# Fitting a nanobody to an antitoxin surface

The surface this nanobody covers lies around the C-terminal tail of its target, an antitoxin Xre-like helix-turn-helix domain-containing protein from Gammaproteobacteria. There a helix gives way to a short loop that ends in tryptophan. All structures and binding effects described here are computed rather than measured, and reflect how a predictive model rates the interface.

Target sequence: MNASLQTVEFTRDQCVAGLRTALRILDKWNASGEQACRILRISRSTYTRGRQGDAQWSVSLDMDQMHRISFVLNIHAALRTIFDNPENVYGFPGMENANAFFNGRTPLDVMAQGDFISLYETFRRVDALRGAQW

Starting nanobody: QLQLQESGPGLVKPSETLSLTCTVSGGSINNFFYQWGWIRQPPGKGLEWIGHIDFLGYTEYNPSLENRVTISVDTSKNQFSLKLSSVTAADTAVYYCARRDILTRTITHRGQGTLVTVSS

Backbone model:
């Protein structure tokens, strides 16, 4: 097995935990249900069930959905290292951004376009604020 | 299984351009979850990050080297490359190509390395 294919190895419990964590982050960013579904490429049913906290619910997500969840988690993690207080950590995605890539749009609106590249480029721009060095 | 292999001349004359290629097998370089980079280790010294490139062609370089470094990708050959211009003896090192997971920010794979000596 190729060691780089970690997303294929996620269990249903990992999928549920990742999804619920991502949904809580998106809620704190003030994403609408429609925005959250577009960002994670999930159905409205999955969105609703993921927010309910039902201990018996499980979900299987495809590789693209798991990577989207991972980017949401990592954008949040990066924001926590960049900013000192919760207002900035959770507020940044809703603030209009003059950077050429965002071009006055909010990072949340850009991510909510739903294409993977928009989410990836948002992650890359936030991640770069921490430094590029390996 | 994913493998990275460095290739290129082992001897480069001062003031010339060091040119290396990394061939990736067992996986696609056109993958948005990874960055592809070059690191080097001068004799008796620690590892030094040179720079990286992603599948969209976006690069970042070590500021100490950035005016001399070009990293490029050729997705049709599943390869990425390093060019380092105006070399001196200080650029003598073992050069490694490597892959980093963008989500975890960890090196997942590294080539075995190739010694490049800068000497007249």
């Amino acid at each position: 097995m190729n060691a780089s294919l970690q997303t294929v190895e996620f269990t249903r419990d990992q999928c549920v935990a990742g999804l619920r964590t991502a949904l809580r982050i998106l809620d704190k960013w003030n994403a609408s249900g429609e925005q959250a579904c577009r960002i994670l490429r999930i159905s409205r049913s999955t969105y609703t069930r993921g927010r309910q906290g039902d201990a018996q619910w499980s979900v299987s997500l495809d590789m693209d959905q798991m990577h989207r969840i991972s980017f949401v988690l990592n954008i949040h993690a990066a924001l926590r290292t960049i900013f000192d207080n919760p207002e900035n950590v959770y507020g940044f995605p809703g603030m209009e951004n003059a950077n050429a890539f965002f071009n006055g749009r909010t990072p949340l609106d850009v991510m909510a376009q739903g294409d993977f590249i928009s989410l990836y480029e948002t992650f890359r721009r936030v991640d770069a604020l921490r430094g590029a060095q390996w | 299984q994913l493998q990275l292999q460095e290739s290129g001349p082992g001897l480069v004359k001062p003031s010339e351009t060091l040119s290396l290629t990394c061939t990736v097998s067992g996986g696609s370089i056109n993958n948005f979850f990874y960055q592809w980079g070059w690191i080097r280790q001068p004799p008796g010294k620690g590892l030094e990050w040179i720079g990286h490139i992603d599948f969209l062609g976006y690069t970042e370089y070590n500021p100490s080297l950035e005016n001399r470094v070009t990293i490029s990708v050729d997705t049709s050959k599943n390869q990425f490359s390093l060019k380092l211009s105006s070399v001196t003896a200080a650029d003598t090192a073992v050069y490694y190509c490597a892959r980093r997971d963008i989500l975890t920010r960890t090196i997942t794979h590294r080539g075995q390395g190739t010694l490049v000596t800068v000497s007249s």

Residues are numbered sequentially along each chain, not by an antibody scheme. At the outset, the binder's Trp49, His52, Ala98, Arg100 and Ile107 gather around target Trp134. Each round alters the running best, and replacements are carried forward only if they improve on it.

## Around the ends of the target chain

Round 1 changes tyrosine 34 to arginine in CDR1, the binder's first recognition loop, where the tyrosine rests against target Ser4. The modelled interaction stays about the same. Arg34 finds no lasting partner, while binder Phe32 reaches target Gln14 and binder Ile102 reaches target Asn74, perhaps offsetting the loss.

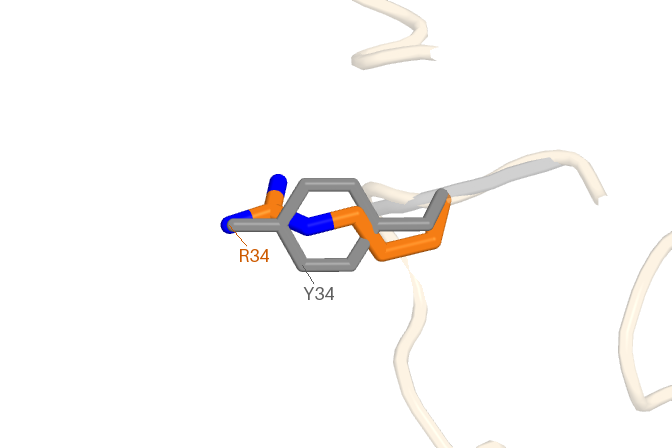
Tyrosine 34 to arginine, with the old binder laid onto the new pose, the old side chain gray and the new one orange; target residues, blue in other close-ups, are too distant to draw. Only one of the repeated predictions is pictured each time, with dashes for its possible hydrogen bonds; the description keeps to bonds found in a majority of the models.

Round 2 takes arginine 100 to phenylalanine in CDR3, replacing a side chain that lies against target Trp134. The modelled interaction gets weaker, and the binder can no longer be placed reliably. An aromatic ring apparently cannot stand in for arginine's flexible stem and charged tip.

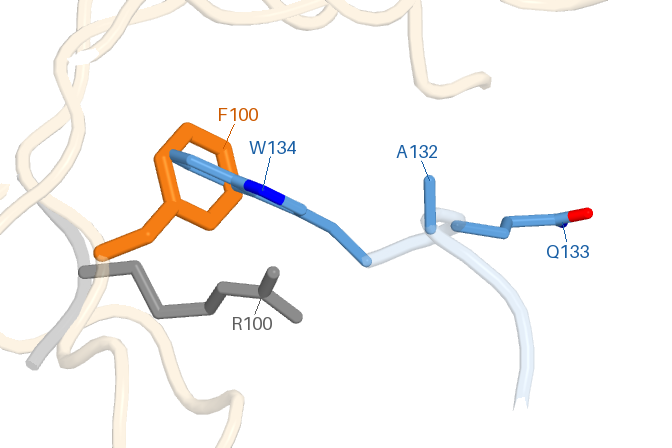
Arginine 100 to phenylalanine, laid onto the earlier pose beside target Ala132, Gln133 and Trp134.

In round 3 the replacement is histidine 109 to asparagine, at a CDR3 position that only grazes target Asn2 and Ala3. Predicted binding is essentially unchanged. Asn109 makes no persistent contact, suggesting that this edge contributes little.

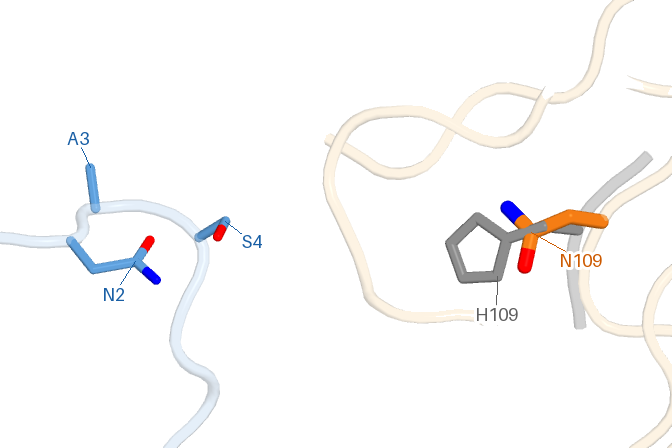
Histidine 109 to asparagine, near target Asn2, Ala3 and Ser4.

Round 4 returns to the binder's contact with target Trp134, changing arginine 100 to leucine. A weaker modelled interaction results, with no dependable pose. Since neither hydrophobic substitute serves, arginine's charge or reach probably matters.

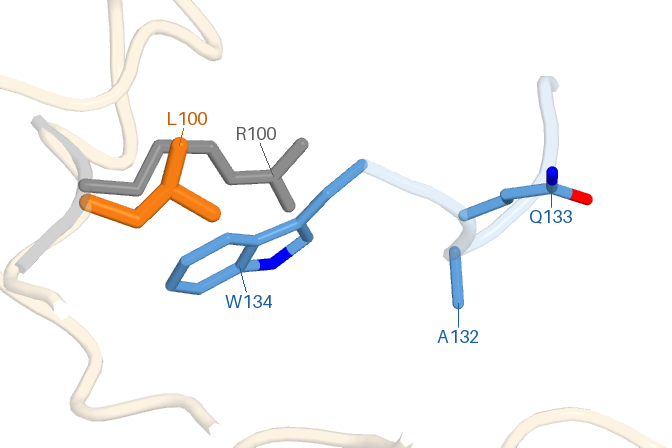
Arginine 100 to leucine, laid onto the earlier pose beside target Ala132, Gln133 and Trp134.

Round 5 combines glycine 37 to leucine in CDR1 with tyrosine 58 to asparagine in CDR2. The glycine just brushes target Trp134, and the tyrosine has no regular partner. The modelled interaction weakens, leaving the starting design as the running best. Leucine might crowd the tryptophan, but the pose is uncertain and the two effects cannot be separated.

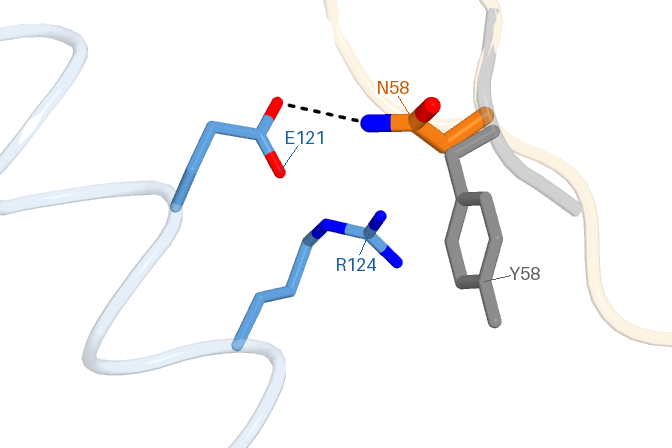
Tyrosine 58 to asparagine, with target Glu121 and Arg124.

## Facing the helices

Round 6 changes leucine 103 to phenylalanine in CDR3, where the leucine has no consistent contact with the target. The modelled interaction gets much stronger, and this variant becomes the running best. The pose shifts, with Phe103 lying against target Ser70, Phe71, Asn74 and Phe123. Binder Phe32 also meets target His67 and Phe71, and binder Phe55 meets target Ile117. The broad, flat ring probably suits the target's phenylalanines and helps seat the neighbouring loops on the helices.

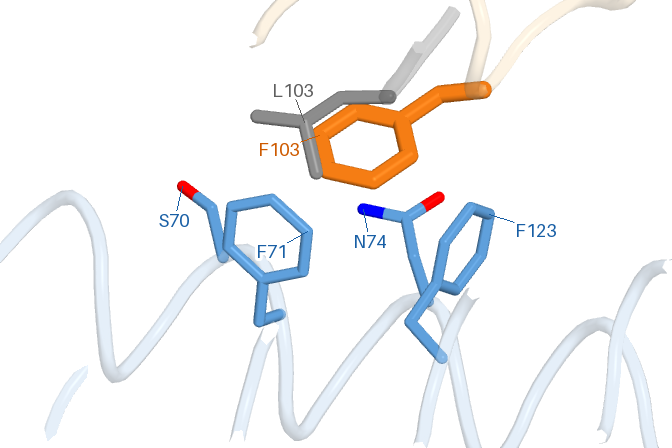
Leucine 103 to phenylalanine, with target Ser70, Phe71, Asn74 and Phe123.

Round 7 takes glutamine 35 to aspartate in CDR1, where the glutamine skims target Trp134. The modelled interaction strengthens, so Asp35 joins Phe103 in the running best. The aspartate forms a salt bridge, a pairing of opposite charges, with target Arg124. Binder Ile102 also reaches that arginine, while binder Tyr58 loses its hydrogen bond and packing with target Glu121. Binder Arg100 now sits close to target Arg124, so the added negative charge may also ease their repulsion.

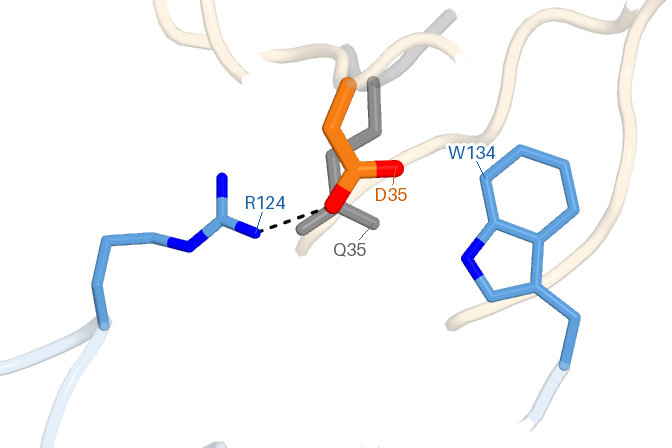
Glutamine 35 to aspartate, with target Arg124 and Trp134.

Round 8 changes phenylalanine 103 to leucine, now with Asp35 present, at the binder's contact with target Ser70, Phe71, Asn74 and Phe123. The result is a weaker modelled interaction. Leucine keeps these partners except Ser70, and binder Ile102 gains target Tyr120. Leucine can thus reach the patch, but seems to fill it less well.

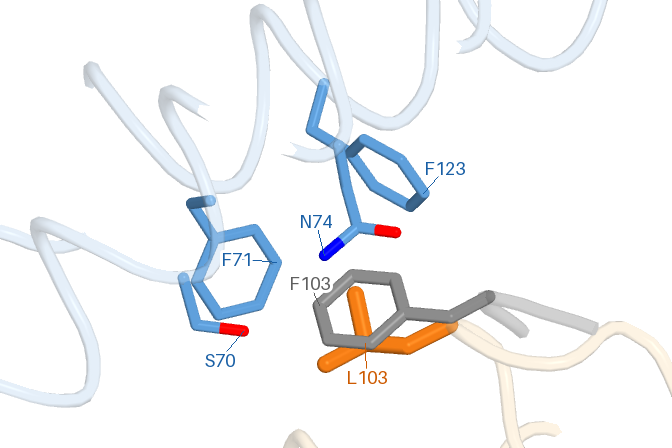
Phenylalanine 103 to leucine, with target Ser70, Phe71, Asn74 and Phe123.

In round 9, aspartate 35 to leucine replaces a binder residue paired with target Arg124. The modelled interaction holds roughly level, and Asp35 stays. Leu35 only brushes target Arg124 and Trp134. However, binder Glu60 now forms a salt bridge with Arg124, binder Asp54 rests against it, and binder Arg100 is no longer close to it. These adjustments plausibly compensate for the missing aspartate.

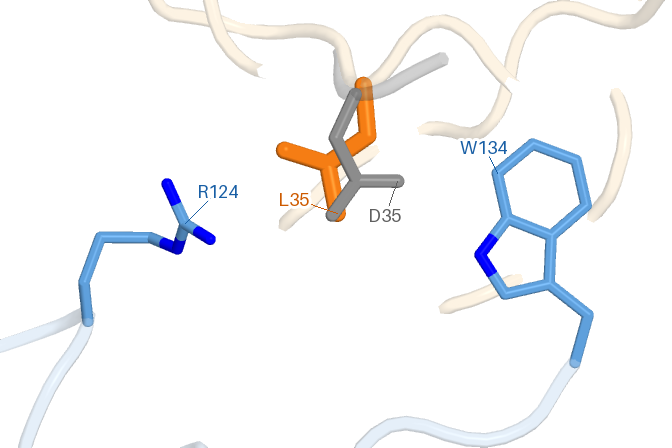
Aspartate 35 to leucine, with target Arg124 and Trp134.

Round 10 takes phenylalanine 103 to threonine, exchanging the binder ring that lies on the patch around target Phe71 and Phe123. The modelled interaction becomes far weaker. Threonine touches only target Asn74, although binder Ile102 picks up target Tyr120. The order of phenylalanine, then leucine, then threonine suggests that this site rewards a large nonpolar surface.

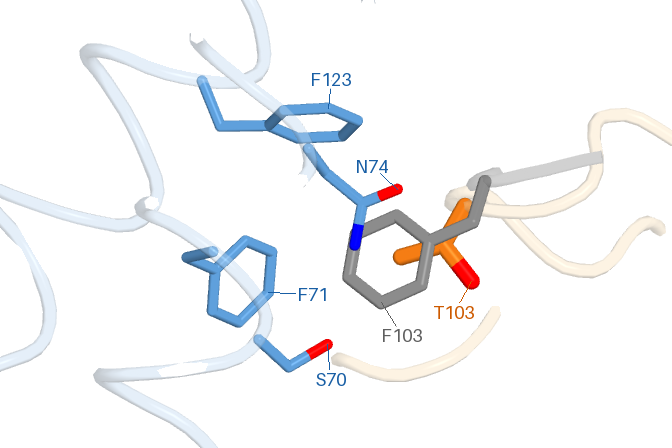
Phenylalanine 103 to threonine, with target Ser70, Phe71, Asn74 and Phe123.

Round 11 changes phenylalanine 55 to tyrosine in CDR2, where the ring leans on target Tyr120. Little changes in the modelled interaction, and Phe55 is retained. Tyr55 keeps the same partner, while binder Ile102 loses touch with target Arg124. The added hydroxyl appears to be tolerated without offering anything useful.

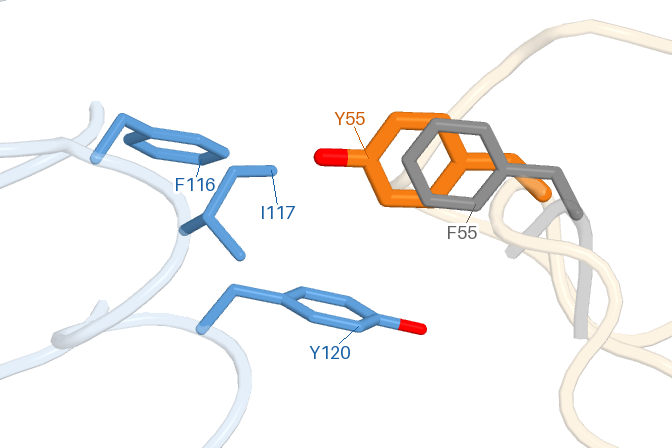
Phenylalanine 55 to tyrosine, with target Phe116, Ile117 and Tyr120.

## The tail and its adjoining helix

Round 12 makes the replacement isoleucine 107 to phenylalanine, at a CDR3 position beside target Trp134. The modelled interaction weakens sharply. Phe107 still meets the tryptophan, but the pose shifts and binder His52 loses both its hydrogen bond and its packing there. Target Gln133 trades binder Trp49 for binder Arg105. The larger side chain probably disturbs a close fit around the tail.

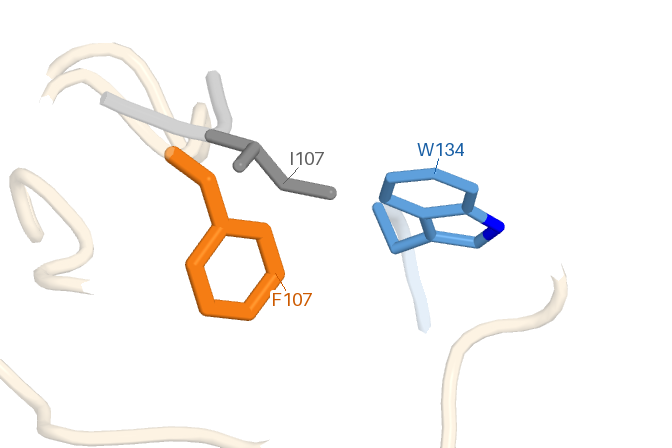
Isoleucine 107 to phenylalanine, with target Trp134.

Round 13 pairs aspartate 54 to lysine in CDR2 with alanine 98 to arginine in CDR3. The aspartate makes a hydrogen bond to target Tyr120 and a salt bridge with target Arg124, and the alanine touches target Trp134. Together they give a weaker modelled interaction. The binder adopts a different pose, in which Lys54 grazes target Asn74 and Arg98 has no stable partner. Charge reversal, crowding at the tail, or both could be responsible.

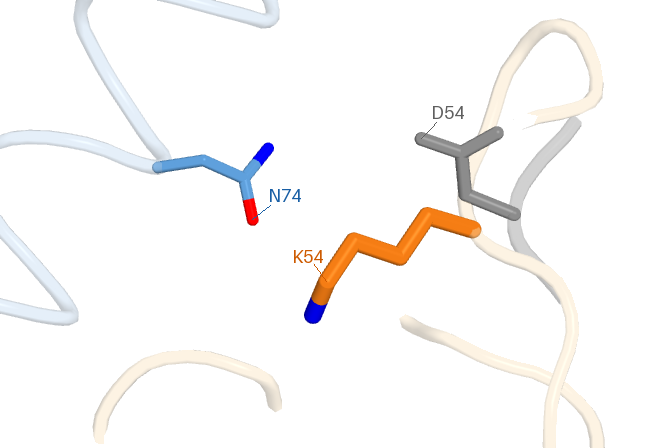
Aspartate 54 to lysine, with the old binder laid onto the new pose near target Asn74.

Round 14 changes aspartate 35 to serine, at the CDR1 salt bridge with target Arg124. The modelled interaction gets much weaker. Ser35 holds no contact, and in the shifted pose binder Trp49 and Glu60 leave target Ala132, while binder His52 loses its hydrogen bond to target Trp134. Binder Tyr58 and Asn62 gain target Glu121 and Trp134, respectively. Lost charge alone cannot explain the result, because leucine is tolerated. The difference may be that no substitute salt bridge appears with serine.

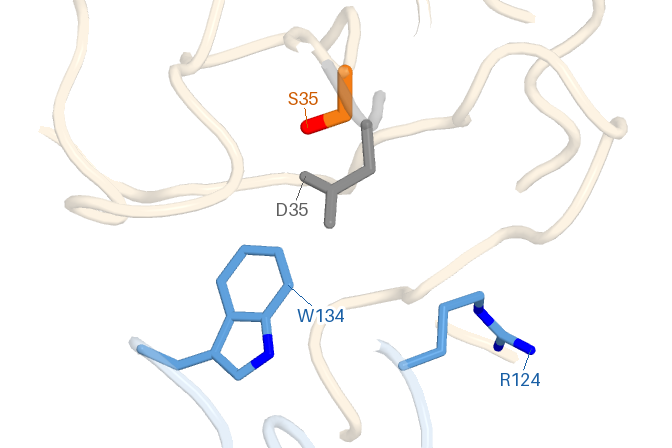
Aspartate 35 to serine, with target Arg124 and Trp134.

## CDR1 and its neighbouring loops

Round 15 combines phenylalanine 32 to isoleucine with phenylalanine 103 to tyrosine. Binder Phe32 lies against target His67, Phe71, Phe116 and Tyr120, and binder Phe103 covers the adjoining patch. The modelled interaction is far weaker, and no reliable pose emerges. Removing one ring may leave a gap, and adding a hydroxyl to the other may bury a polar group unfavorably, but neither replacement is tested alone.

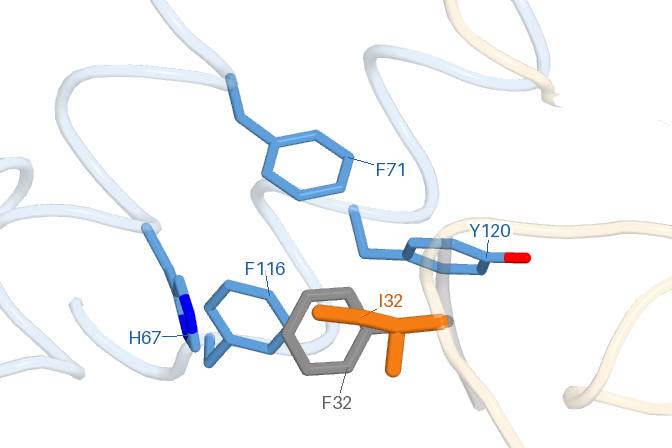
Phenylalanine 32 to isoleucine, laid onto the earlier pose beside target His67, Phe71, Phe116 and Tyr120.

Round 16 joins phenylalanine 33 to leucine in CDR1 with aspartate 101 to histidine in CDR3. The phenylalanine touches target His67, whereas the aspartate has no lasting target partner. The modelled interaction gets stronger, and both replacements enter the running best. Neither new side chain holds a target contact, and binder Ile102 parts from target Arg124. The contacts do not explain the gain, which can be credited only to the pair.

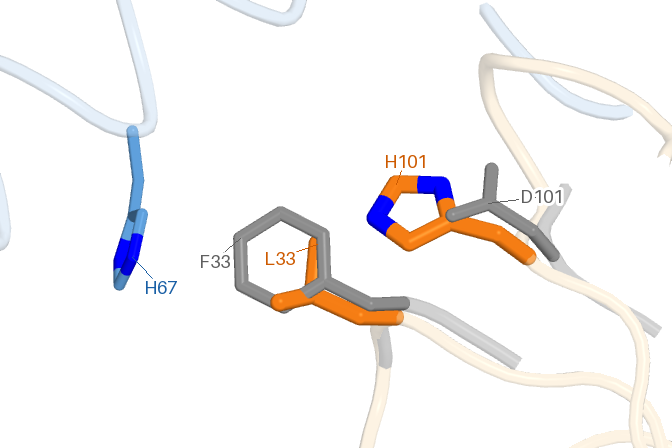
Phenylalanine 33 to leucine and aspartate 101 to histidine, with target His67.

Round 17 changes aspartate 35 to tyrosine and aspartate 54 to glutamine. Both binder aspartates form salt bridges with target Arg124, and Asp54 also hydrogen bonds to target Tyr120. A large weakening of the modelled interaction follows. Gln54 keeps the hydrogen bond and rests on Arg124, but Tyr35 merely skims target Asp127. Binder Tyr58 gains target Glu121 and Arg124, and binder Arg100 bonds to the backbone of target Gln133, while binder Trp49 and His52 lose some tail contacts. Removing both negative charges beside Arg124 is a likely cause.

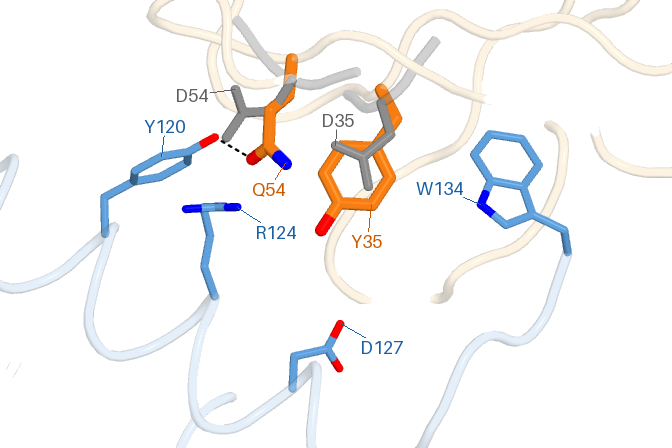
Aspartate 54 to glutamine and aspartate 35 to tyrosine, with target Tyr120, Arg124, Asp127 and Trp134.

## The whole interface

The best design overall comes from round 16 and carries Leu33, Asp35, His101 and Phe103. Its modelled interaction is far stronger than that of the start, and its interface is predicted with confidence.

Final nanobody: QLQLQESGPGLVKPSETLSLTCTVSGGSINNFLYDWGWIRQPPGKGLEWIGHIDFLGYTEYNPSLENRVTISVDTSKNQFSLKLSSVTAADTAVYYCARRHIFTRTITHRGQGTLVTVSS

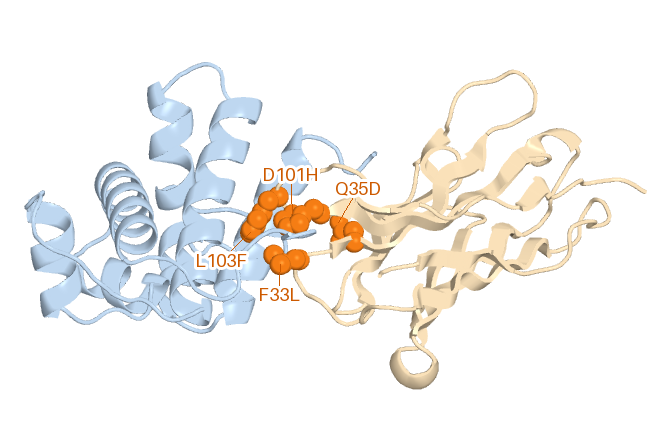
The final complex, with the target pale blue, the binder pale orange and the side chains that differ from the start as orange spheres.

On the helices, the predictions favor broad nonpolar side chains. Phenylalanine is the best residue tried at binder position 103, against target Phe71 and Phe123. Binder Phe32, Leu56 and Ile102 extend the packing around target Tyr120, where either phenylalanine or tyrosine serves at binder position 55.

They also favor acidic partners for target Arg124, supplied by binder Asp35 and Asp54, although leucine at 35 does about as well, with Glu60 taking up a bridge. Nearby, binder Arg105 pairs with target Asp127. At the tail, the favored arrangement surrounds target Trp134 with binder Trp49, a hydrogen-bonding His52, a small Ala98, Arg100 and Ile107. Binder Leu33 and His101 are favored together, for reasons that remain unclear.

The predictions argue against smaller side chains at binder position 103, phenylalanine or leucine at 100, phenylalanine at 107, serine at 35, and giving up the acids at 35 and 54 together.